# Designing a minibinder against a FaeA-like protein

A tyrosine, flanked by an isoleucine and an arginine, sits on a helix of the FaeA-like protein from Serratia marcescens. Our 86-residue minibinder faces this site.

Target sequence: MALREMHSALVELSHNEKRKVEGEKQETWPGTRELAEQCDVDIYRARALLLKLVEQKLARKSEKRFHKSLRWLAINTRN

Starting binder: NELSEEEQDRLFDEAFAEARRQKSSVSARERRELREIMASFGFTPDPSLSPREKAKRLFRLMPEQDPEATPEDSIRYAAKVIVFLQ

The two are predicted to dock like this:
Amino acid sequence: MALREMHSALVELSHNEKRKVEGEKQETWPGTRELAEQCDVDIYRARALLLKLVEQKLARKSEKRFHKSLRWLAINTRN
Amino acid sequence: NELSEEEQDRLFDEAFAEARRQKSSVSARERRELREIMASFGFTPDPSLSPREKAKRLFRLMPEQDPEATPEDSIRYAAKVIVFLQ
């Protein structure tokens, strides 16, 4: 339940900013705080859920922190 | 860097007291979620350590996930994890 909700939030935030066209701009990807707020969970729970999405190949994690935060992007499963 | 050892100790005392007051209301689902959070940091608690020392070690493993998060918030969270999972 919570994992599906986090995935939906990530897809929504990823879609609205056209990040896949400029995929090398990881600093513009949604941060953990944004996703935590949208899902109404603390940032540590959000991080754990996002790592699970990465493990399931539904999300990408940024290679480094931007503004001291990891960034996340939904993987488009229809392509 | 921002908190002295004395300030950290005081905050841990307060955080443990608060977590113990809240423990009776924690659900099995919340405990499972906290185990997942602890595991995401690579933390395996040493059973020979006191709850205080376990919490201090967890606190040191919790990288700042949000530059606006304070060390006080991290201390409270670490104490909660240790107390709720006892």
């Amino acid at each position: 339940m919570a994992l599906r909700e986090m995935h939906s939030a990530l897809v929504e935030l990823s879609h609205n900013e056209k990040r896949k066209v400029e995929g090398e701009k990881q600093e513009t990807w949604p941060g953990t705080r944004e996703l935590a707020e949208q899902c109404d969970v603390d940032i540590y729970r959000a991080r754990a859920l996002l790592l699970k999405l990465v493990e399931q190949k539904l999300a990408r994690k940024s290679e480094k922190r931007f503004h001291k935060s990891l960034r996340w992007l939904a993987i488009n499963t229809r392509n | 860097n921002e908190l002295s050892e004395e300030e950290q100790d005081r905050l841990f005392d307060e955080a443990f007291a608060e977590a113990r007051r809240q423990k009776s209301s924690v659900s099995a689902r919340e405990r499972r979620e906290l185990r997942e959070i602890m595991a995401s940091f690579g933390f395996t608690p040493d059973p020979s350590l006191s709850p205080r020392e376990k919490a201090k070690r967890l606190f040191r493993l919790m990288p700042e996930q949000d530059p606006e998060a304070t060390p006080e918030d991290s201390i409270r969270y670490a104490a909660k994890v240790i107390v709720f999972l006892q």

The structures and outcomes here are a model's unverified predictions, and none is measured.

The binder's helix 2 lies along the target's Tyr44, Arg45, Arg47 and Ala48, while helix 3, helix 4 and the loop between them add further contacts. Each candidate changes only the binder and is compared with the running best, initially the starting design.

## 1. S40H

Ser40, in binder helix 2, hydrogen-bonds to the target's Arg47 through both backbone and side chain, and rests against its Ala48. I'm tempted to drop S40H from the panel. Would that mean missing a better binder?

Prediction: No, drop it; binding declines. The model can no longer place the binder reliably, probably because histidine's ring is too bulky for this close approach.

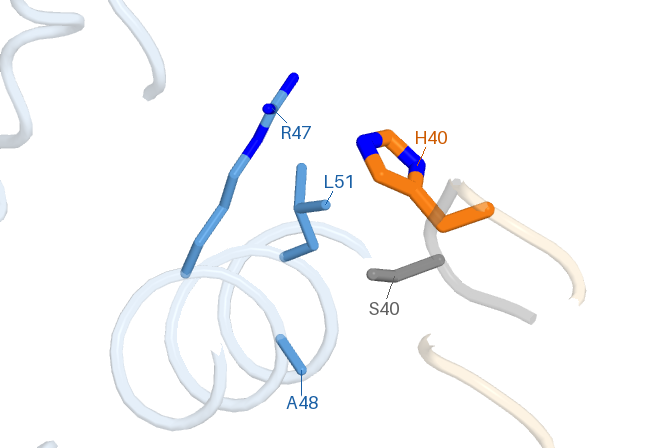
S40H beside the target's Arg47, Ala48 and Leu51, with the old side chain gray, the new one orange and target residues blue. Only one of the repeated predictions is pictured each time, with dashes for its possible hydrogen bonds; the text counts only contacts that most of the models share.

## 2. P63M

Pro63, in binder helix 3, only grazes the target's Arg65. Does P63M make the binder less sticky?

Prediction: No, it becomes stickier, and this is the new running best. Met63 finds no lasting target contact. The binder's Pro67 now leans on the target's Arg65, while its Glu64 loses a backbone hydrogen bond there. Removing proline may let the helix end settle differently.

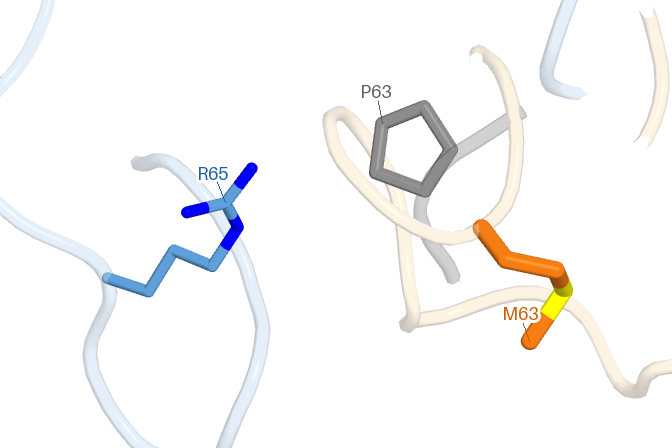
P63M near the target's Arg65.

## 3. Y77N

Tyr77, in binder helix 4, lies against the target's Asp42 and Tyr44 and hydrogen-bonds to the aspartate. If we make Y77N, do we lose affinity?

Prediction: Yes, affinity falls sharply. No dependable bound arrangement emerges. Asparagine can form hydrogen bonds, but is probably too short to cover the target's Tyr44.

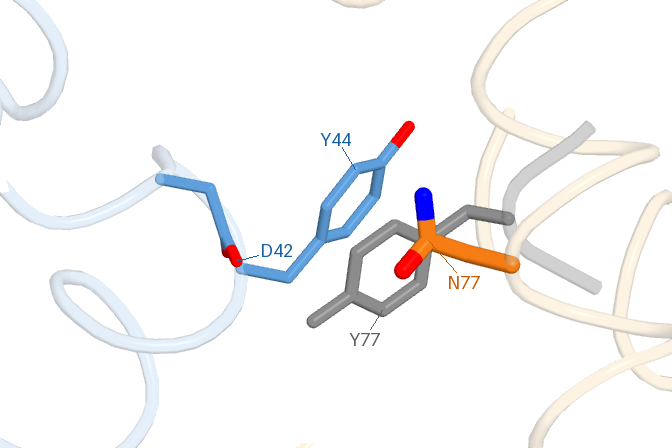
Y77N with the target's Asp42 and Tyr44.

## 4. A69F

Ala69, in the binder's loop, touches the target's Tyr44. Should A69F be avoided?

Prediction: No, it boosts binding and joins the running best. Phe69 spans the target's Ile43, Tyr44 and Arg47, and the binder's Asp66 gains a salt bridge to the target's Arg65. The ring plausibly buries nonpolar surface that alanine cannot reach.

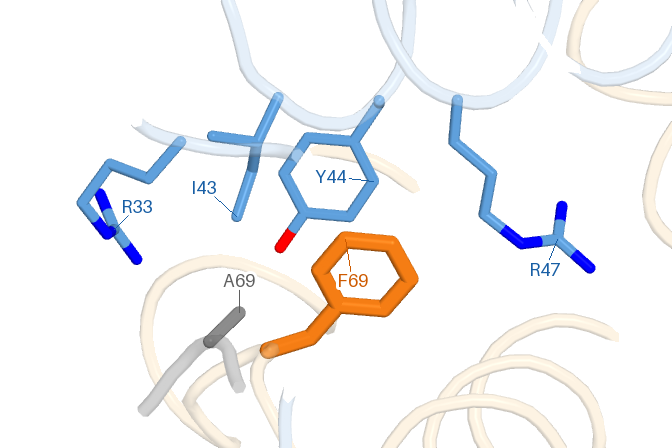
A69F among the target's Arg33, Ile43, Tyr44 and Arg47.

## 5. E36W+F69T

Glu36, in binder helix 2, forms salt bridges with the target's Arg45 and Lys52, while the loop's Phe69 covers target residues Ile43, Tyr44 and Arg47. Is binding gained or reduced with E36W+F69T?

Prediction: Greatly reduced. Trp36 trades both salt bridges for packing on the target's Ala48 and Leu49. Thr69 falls short of the target's Arg47, and the binder's Tyr77 loses its hydrogen bond to Asp42 on the target. Either change could be responsible.

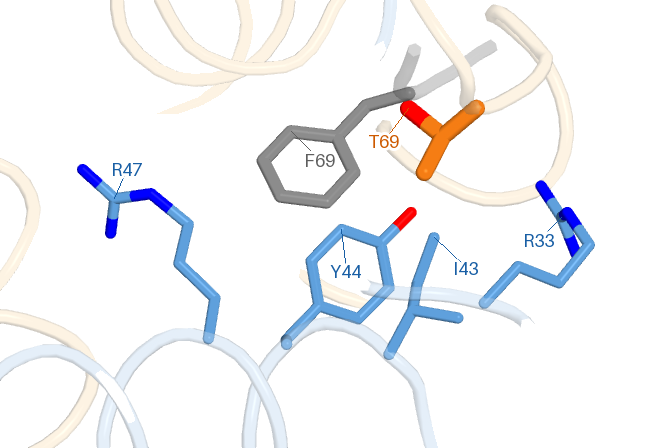
F69T with the target's Arg33, Ile43, Tyr44 and Arg47.

## 6. S40Q+E68W

The binder's Ser40 sits against the target's Arg47 and Ala48. Glu68, in the loop, pairs with the target's Arg33 and hydrogen-bonds to its Ser69. Would dropping S40Q+E68W mean missing a better binder?

Prediction: No, drop it; binding declines steeply. The binder's placement becomes uncertain. Glutamine may crowd position 40, as histidine seemed to, but tryptophan also removes a charge pair, so the blame cannot be assigned.

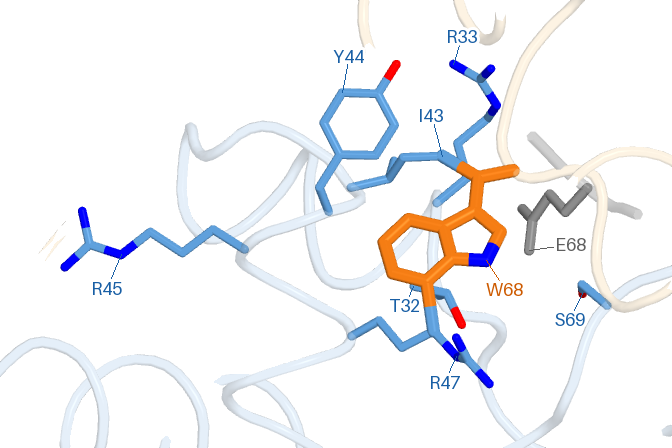
E68W near target residues including Arg33, Ile43 and Ser69.

## 7. I37V+T70N

Ile37, in binder helix 2, nestles against the target's Tyr44 and Arg45, and the loop's Thr70 just brushes that tyrosine. Is the I37V+T70N variant less sticky?

Prediction: No, it is stickier, and both changes carry forward. Each new residue keeps its predecessor's contacts. The binder's Glu68 and Ser74 now pack against the target's Ile43 and Tyr44, respectively, although its Tyr77 stops hydrogen-bonding to the target's Asp42. The binder may seat a little differently, through either change.

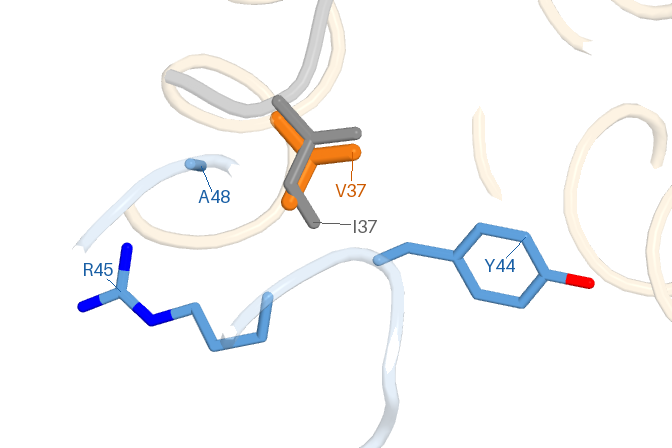
I37V against the target's Tyr44, Arg45 and Ala48.

## 8. E68R+N70S

In the binder's loop, Glu68 meets the target's Arg33, Ile43 and Ser69, and Asn70 skims its Tyr44. If we make E68R+N70S, do we lose affinity?

Prediction: Yes, affinity falls. Arg68 turns to the target's His67 backbone and Lys68, while Ser70 remains peripheral. The binder's Asp66, Phe69 and Ser74 each lose a contact. Adding positive charge near the target's Arg33 is a plausible cause, though it is not tested alone.

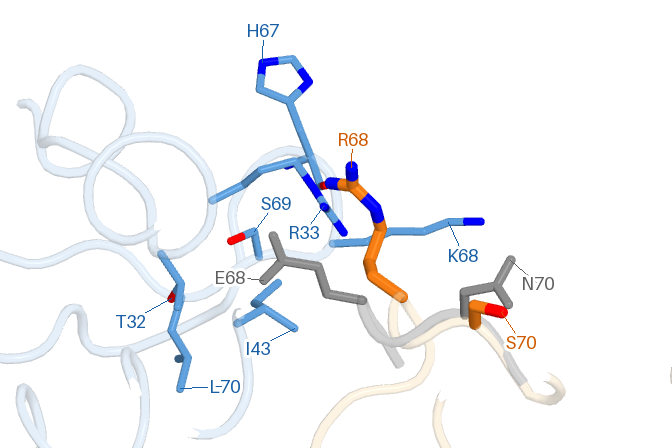
E68R+N70S near target residues including Arg33, His67 and Lys68.

## 9. F41Q+Y77K

Phe41, in binder helix 2, rests on the target's Arg47, and the binder's Tyr77 covers target residues Asp42 and Tyr44. Should F41Q+Y77K be avoided?

Prediction: Not necessarily; it's about neutral, so the running best stays. Lys77 forms a salt bridge with the target's Asp42 and, being long, still reaches its Tyr44. Gln41 hardly meets the target's Arg47, and the binder's Asp66 and Glu68 lose salt bridges. Gains and losses may cancel.

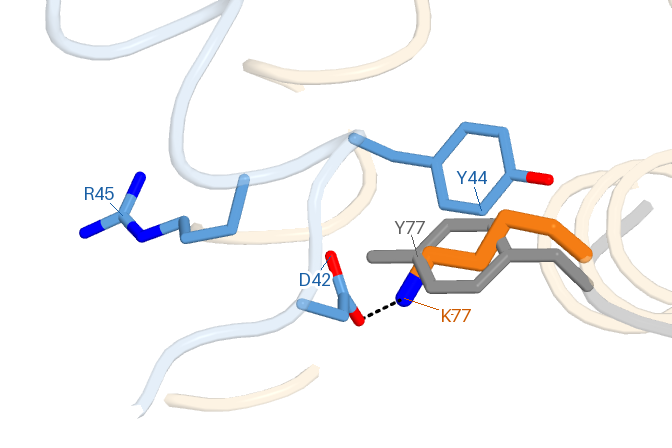
Y77K with the target's Asp42, Tyr44 and Arg45.

## 10. F69A

The binder's Phe69 still spans the target's Ile43, Tyr44 and Arg47. Is binding gained or reduced with F69A?

Prediction: Reduced. Alanine keeps only the Tyr44 contact, and the binder's Asp66 and Glu68 lose salt bridges to the target's Arg65 and Arg33. In this version of the loop, the ring seems to help position its neighbors.

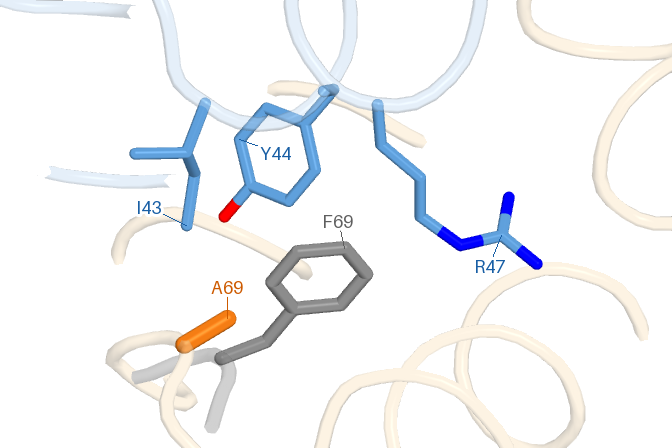
F69A beside the target's Ile43, Tyr44 and Arg47.

## 11. E33K+M62Q

Glu33, in binder helix 2, forms a salt bridge with the target's Arg45, and Met62, in helix 3, presses on the target's Tyr44. Would leaving out E33K+M62Q cost us a better binder?

Prediction: No, leave it out; binding declines severely. The model finds no trustworthy fit. Lysine could repel the arginine, and glutamine makes a nonpolar contact polar, but their effects cannot be separated.

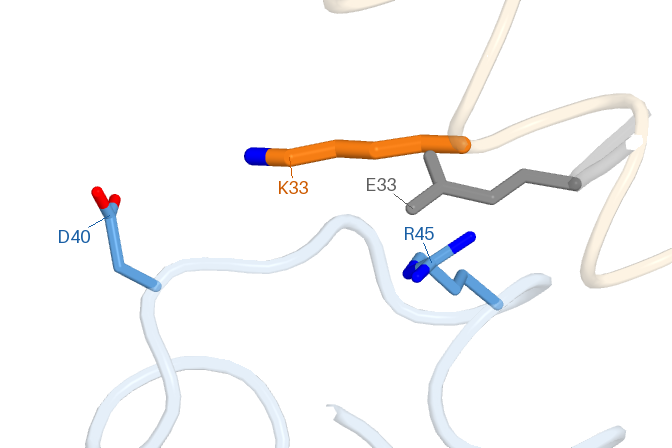
E33K near the target's Asp40 and Arg45.

## 12. E36D+S74M

The binder's Glu36 bridges the target's Arg45 and Lys52. Ser74, in helix 4, touches the target's Tyr44 and shares backbone and side-chain hydrogen bonds with it. Does E36D+S74M make the binder less sticky?

Prediction: Yes, less sticky. Asp36 preserves both salt bridges, whereas Met74 keeps only the backbone hydrogen bond, and several loop contacts slip. The missing serine hydroxyl is a likely culprit, although the shorter acid may contribute.

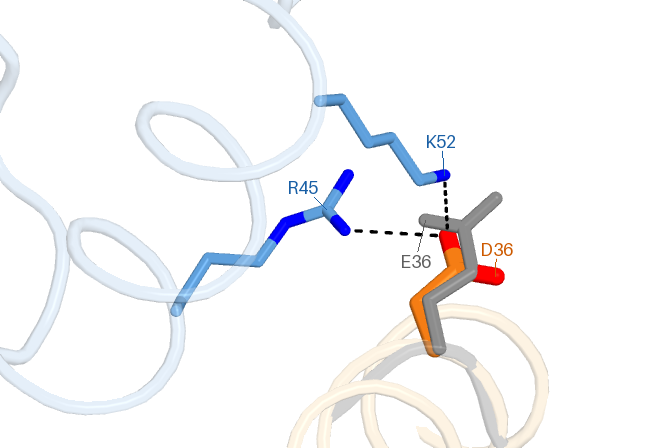
E36D with the target's Arg45 and Lys52.

## 13. D66S+F69A

In the binder's loop, Asp66 forms salt bridges with the target's Arg47 and Arg65, while Phe69 covers the patch around the target's Tyr44. If we make D66S+F69A, do we lose affinity?

Prediction: No, we gain it, and both changes enter the running best. Ser66 scarcely reaches either arginine, and Ala69 touches only the tyrosine. The binder's Phe41 and Pro67 gain packing on the target's Tyr44 and Lys68, respectively, while its Glu68 loses several contacts.

Because F69A alone is unfavorable on the same background, D66S makes the difference. The contacts do not readily explain why; perhaps the aspartate's salt bridges fail to repay the cost of shedding water.

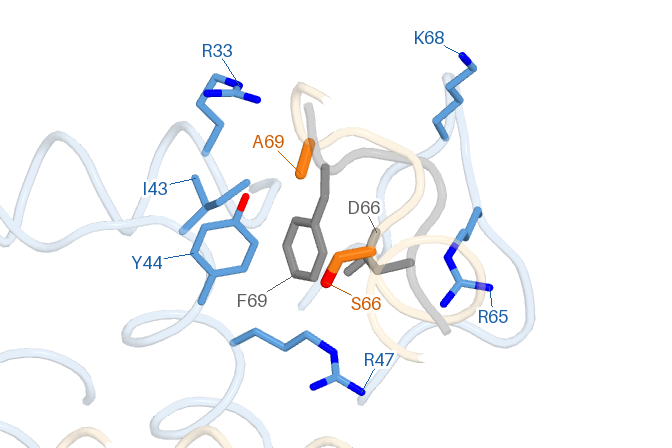
D66S+F69A among target residues including Tyr44, Arg47 and Arg65.

## 14. A69L+N70T

The binder's Ala69 touches the target's Tyr44, and neighboring Asn70 grazes it. Should A69L+N70T be avoided?

Prediction: Yes, binding drops. Leu69 adds contact with the target's Ile43, and Thr70 stays marginal. The binder's Glu68 and Tyr77 regain hydrogen bonds, though Glu68 leaves the target's Lys68. These contacts do not account for the decline, and either change could cause it.

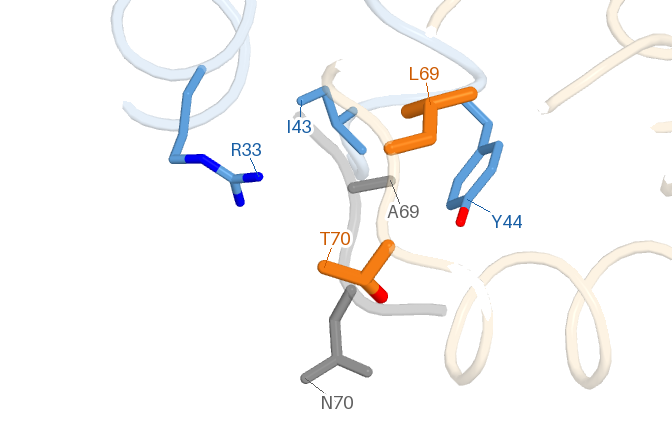
A69L+N70T near the target's Arg33, Ile43 and Tyr44.

## 15. S66L

The binder's Ser66 lies at the fringe of the target's Arg47 and Arg65. Is binding gained or reduced with S66L?

Prediction: Neither; it's essentially unchanged, and serine stays. Leu66 packs against the target's Ile43, Tyr44 and Arg47, while the binder's Phe41 loses touch with that tyrosine. Since two such different residues fare alike, the earlier gain probably comes from removing aspartate.

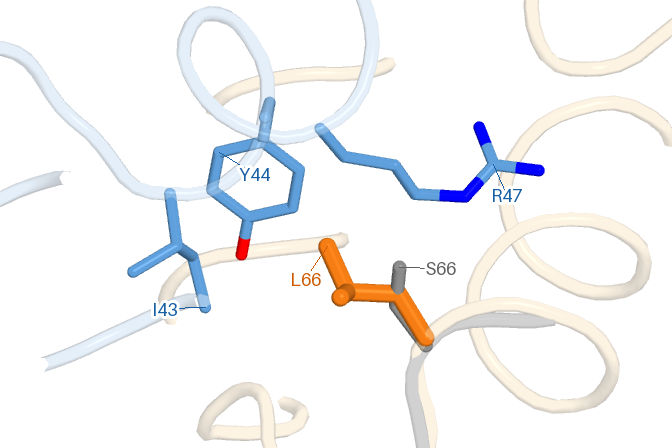
S66L against the target's Ile43, Tyr44 and Arg47.

## 16. S40A

The binder's Ser40 still hydrogen-bonds to the target's Arg47 and touches its Ala48. If I drop S40A, am I missing a better binder?

Prediction: No, it binds about the same, so we keep serine. Ala40 retains the backbone hydrogen bond and the packing, losing only the hydroxyl's bond. Set beside histidine and glutamine, this suggests that small size is what counts.

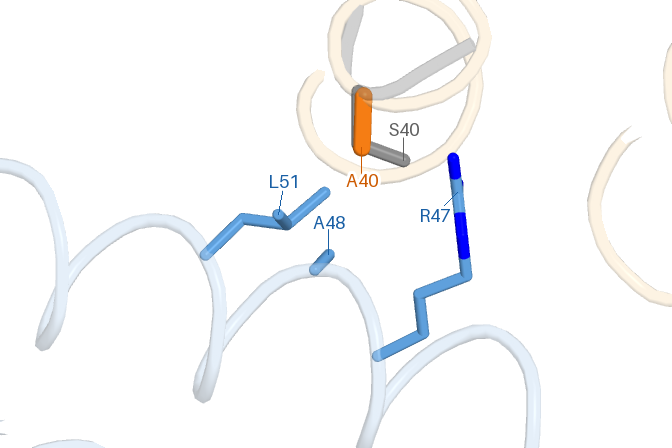
S40A beside the target's Arg47, Ala48 and Leu51.

## 17. S24A

Ser24, in binder helix 1, has no persistent target contact. Is the S24A variant less sticky?

Prediction: No, it is about equally sticky, and the running best stands. Alanine also stays clear of the target, which probably explains the tolerance.

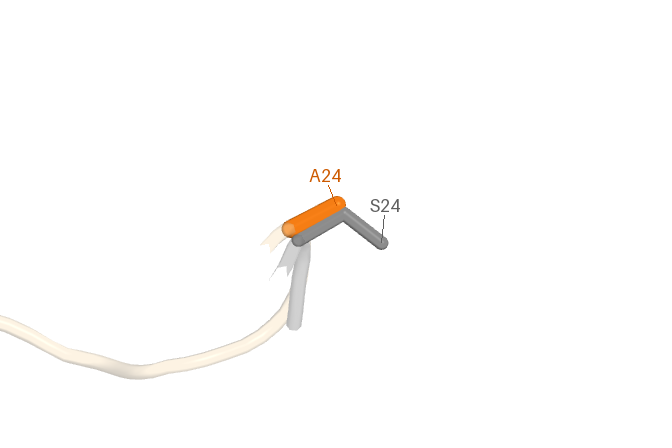
S24A, with no target residue close enough to draw.

## 18. F12A

Phe12, also in binder helix 1, lies away from the interface. If we make F12A, do we lose affinity?

Prediction: No, affinity is roughly kept, and the change is not adopted. Ala12 makes no regular target contact either. Losing a large ring could still affect the binder's own stability, which this comparison does not settle.

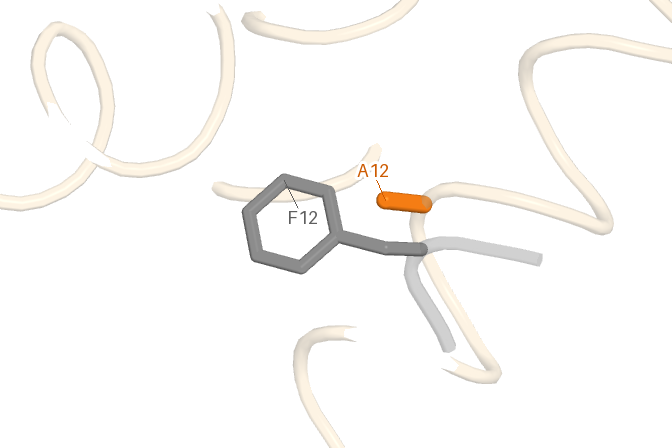
F12A, with no target residue near enough to show.

## What this target wants from a binder

The overall best is candidate 13, which carries I37V+P63M+D66S+T70N, with position 69 back at alanine. It is predicted to bind far better than the starting design.

Final binder: NELSEEEQDRLFDEAFAEARRQKSSVSARERRELREVMASFGFTPDPSLSPREKAKRLFRLMMEQSPEANPEDSIRYAAKVIVFLQ

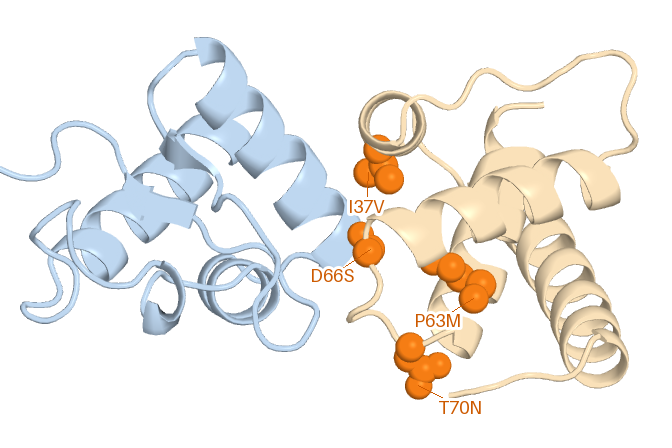
The final complex, with the target pale blue, the binder pale orange and side chains that differ from the start as orange spheres.

The predictions favor surrounding the target's Tyr44. The binder's Val37, Phe41, Met62 and Ala69 supply nonpolar contact, and its Ser74 supplies hydrogen bonds. Binder position 77 appears to need length: tyrosine serves, as does lysine alongside F41Q, while asparagine fares poorly. Position 40 favors serine or alanine, leaving room for the backbone to meet the target's Arg47.

Against this positively charged site, the predictions favor keeping the binder's Glu33 and Glu36 near the target's Arg45 and Lys52, and its Glu68 near the target's Arg33, though the evidence comes from paired changes. Acid is not welcome everywhere: with alanine at binder position 69, uncharged serine or leucine at 66 is preferred to aspartate. Phenylalanine at 69 helps while that aspartate is present, so these loop positions are best judged together.

The choices to avoid, on these predictions, are bulk at binder position 40, a short side chain at 77, proline at 63 and, more tentatively, positive charge at 33 or 68.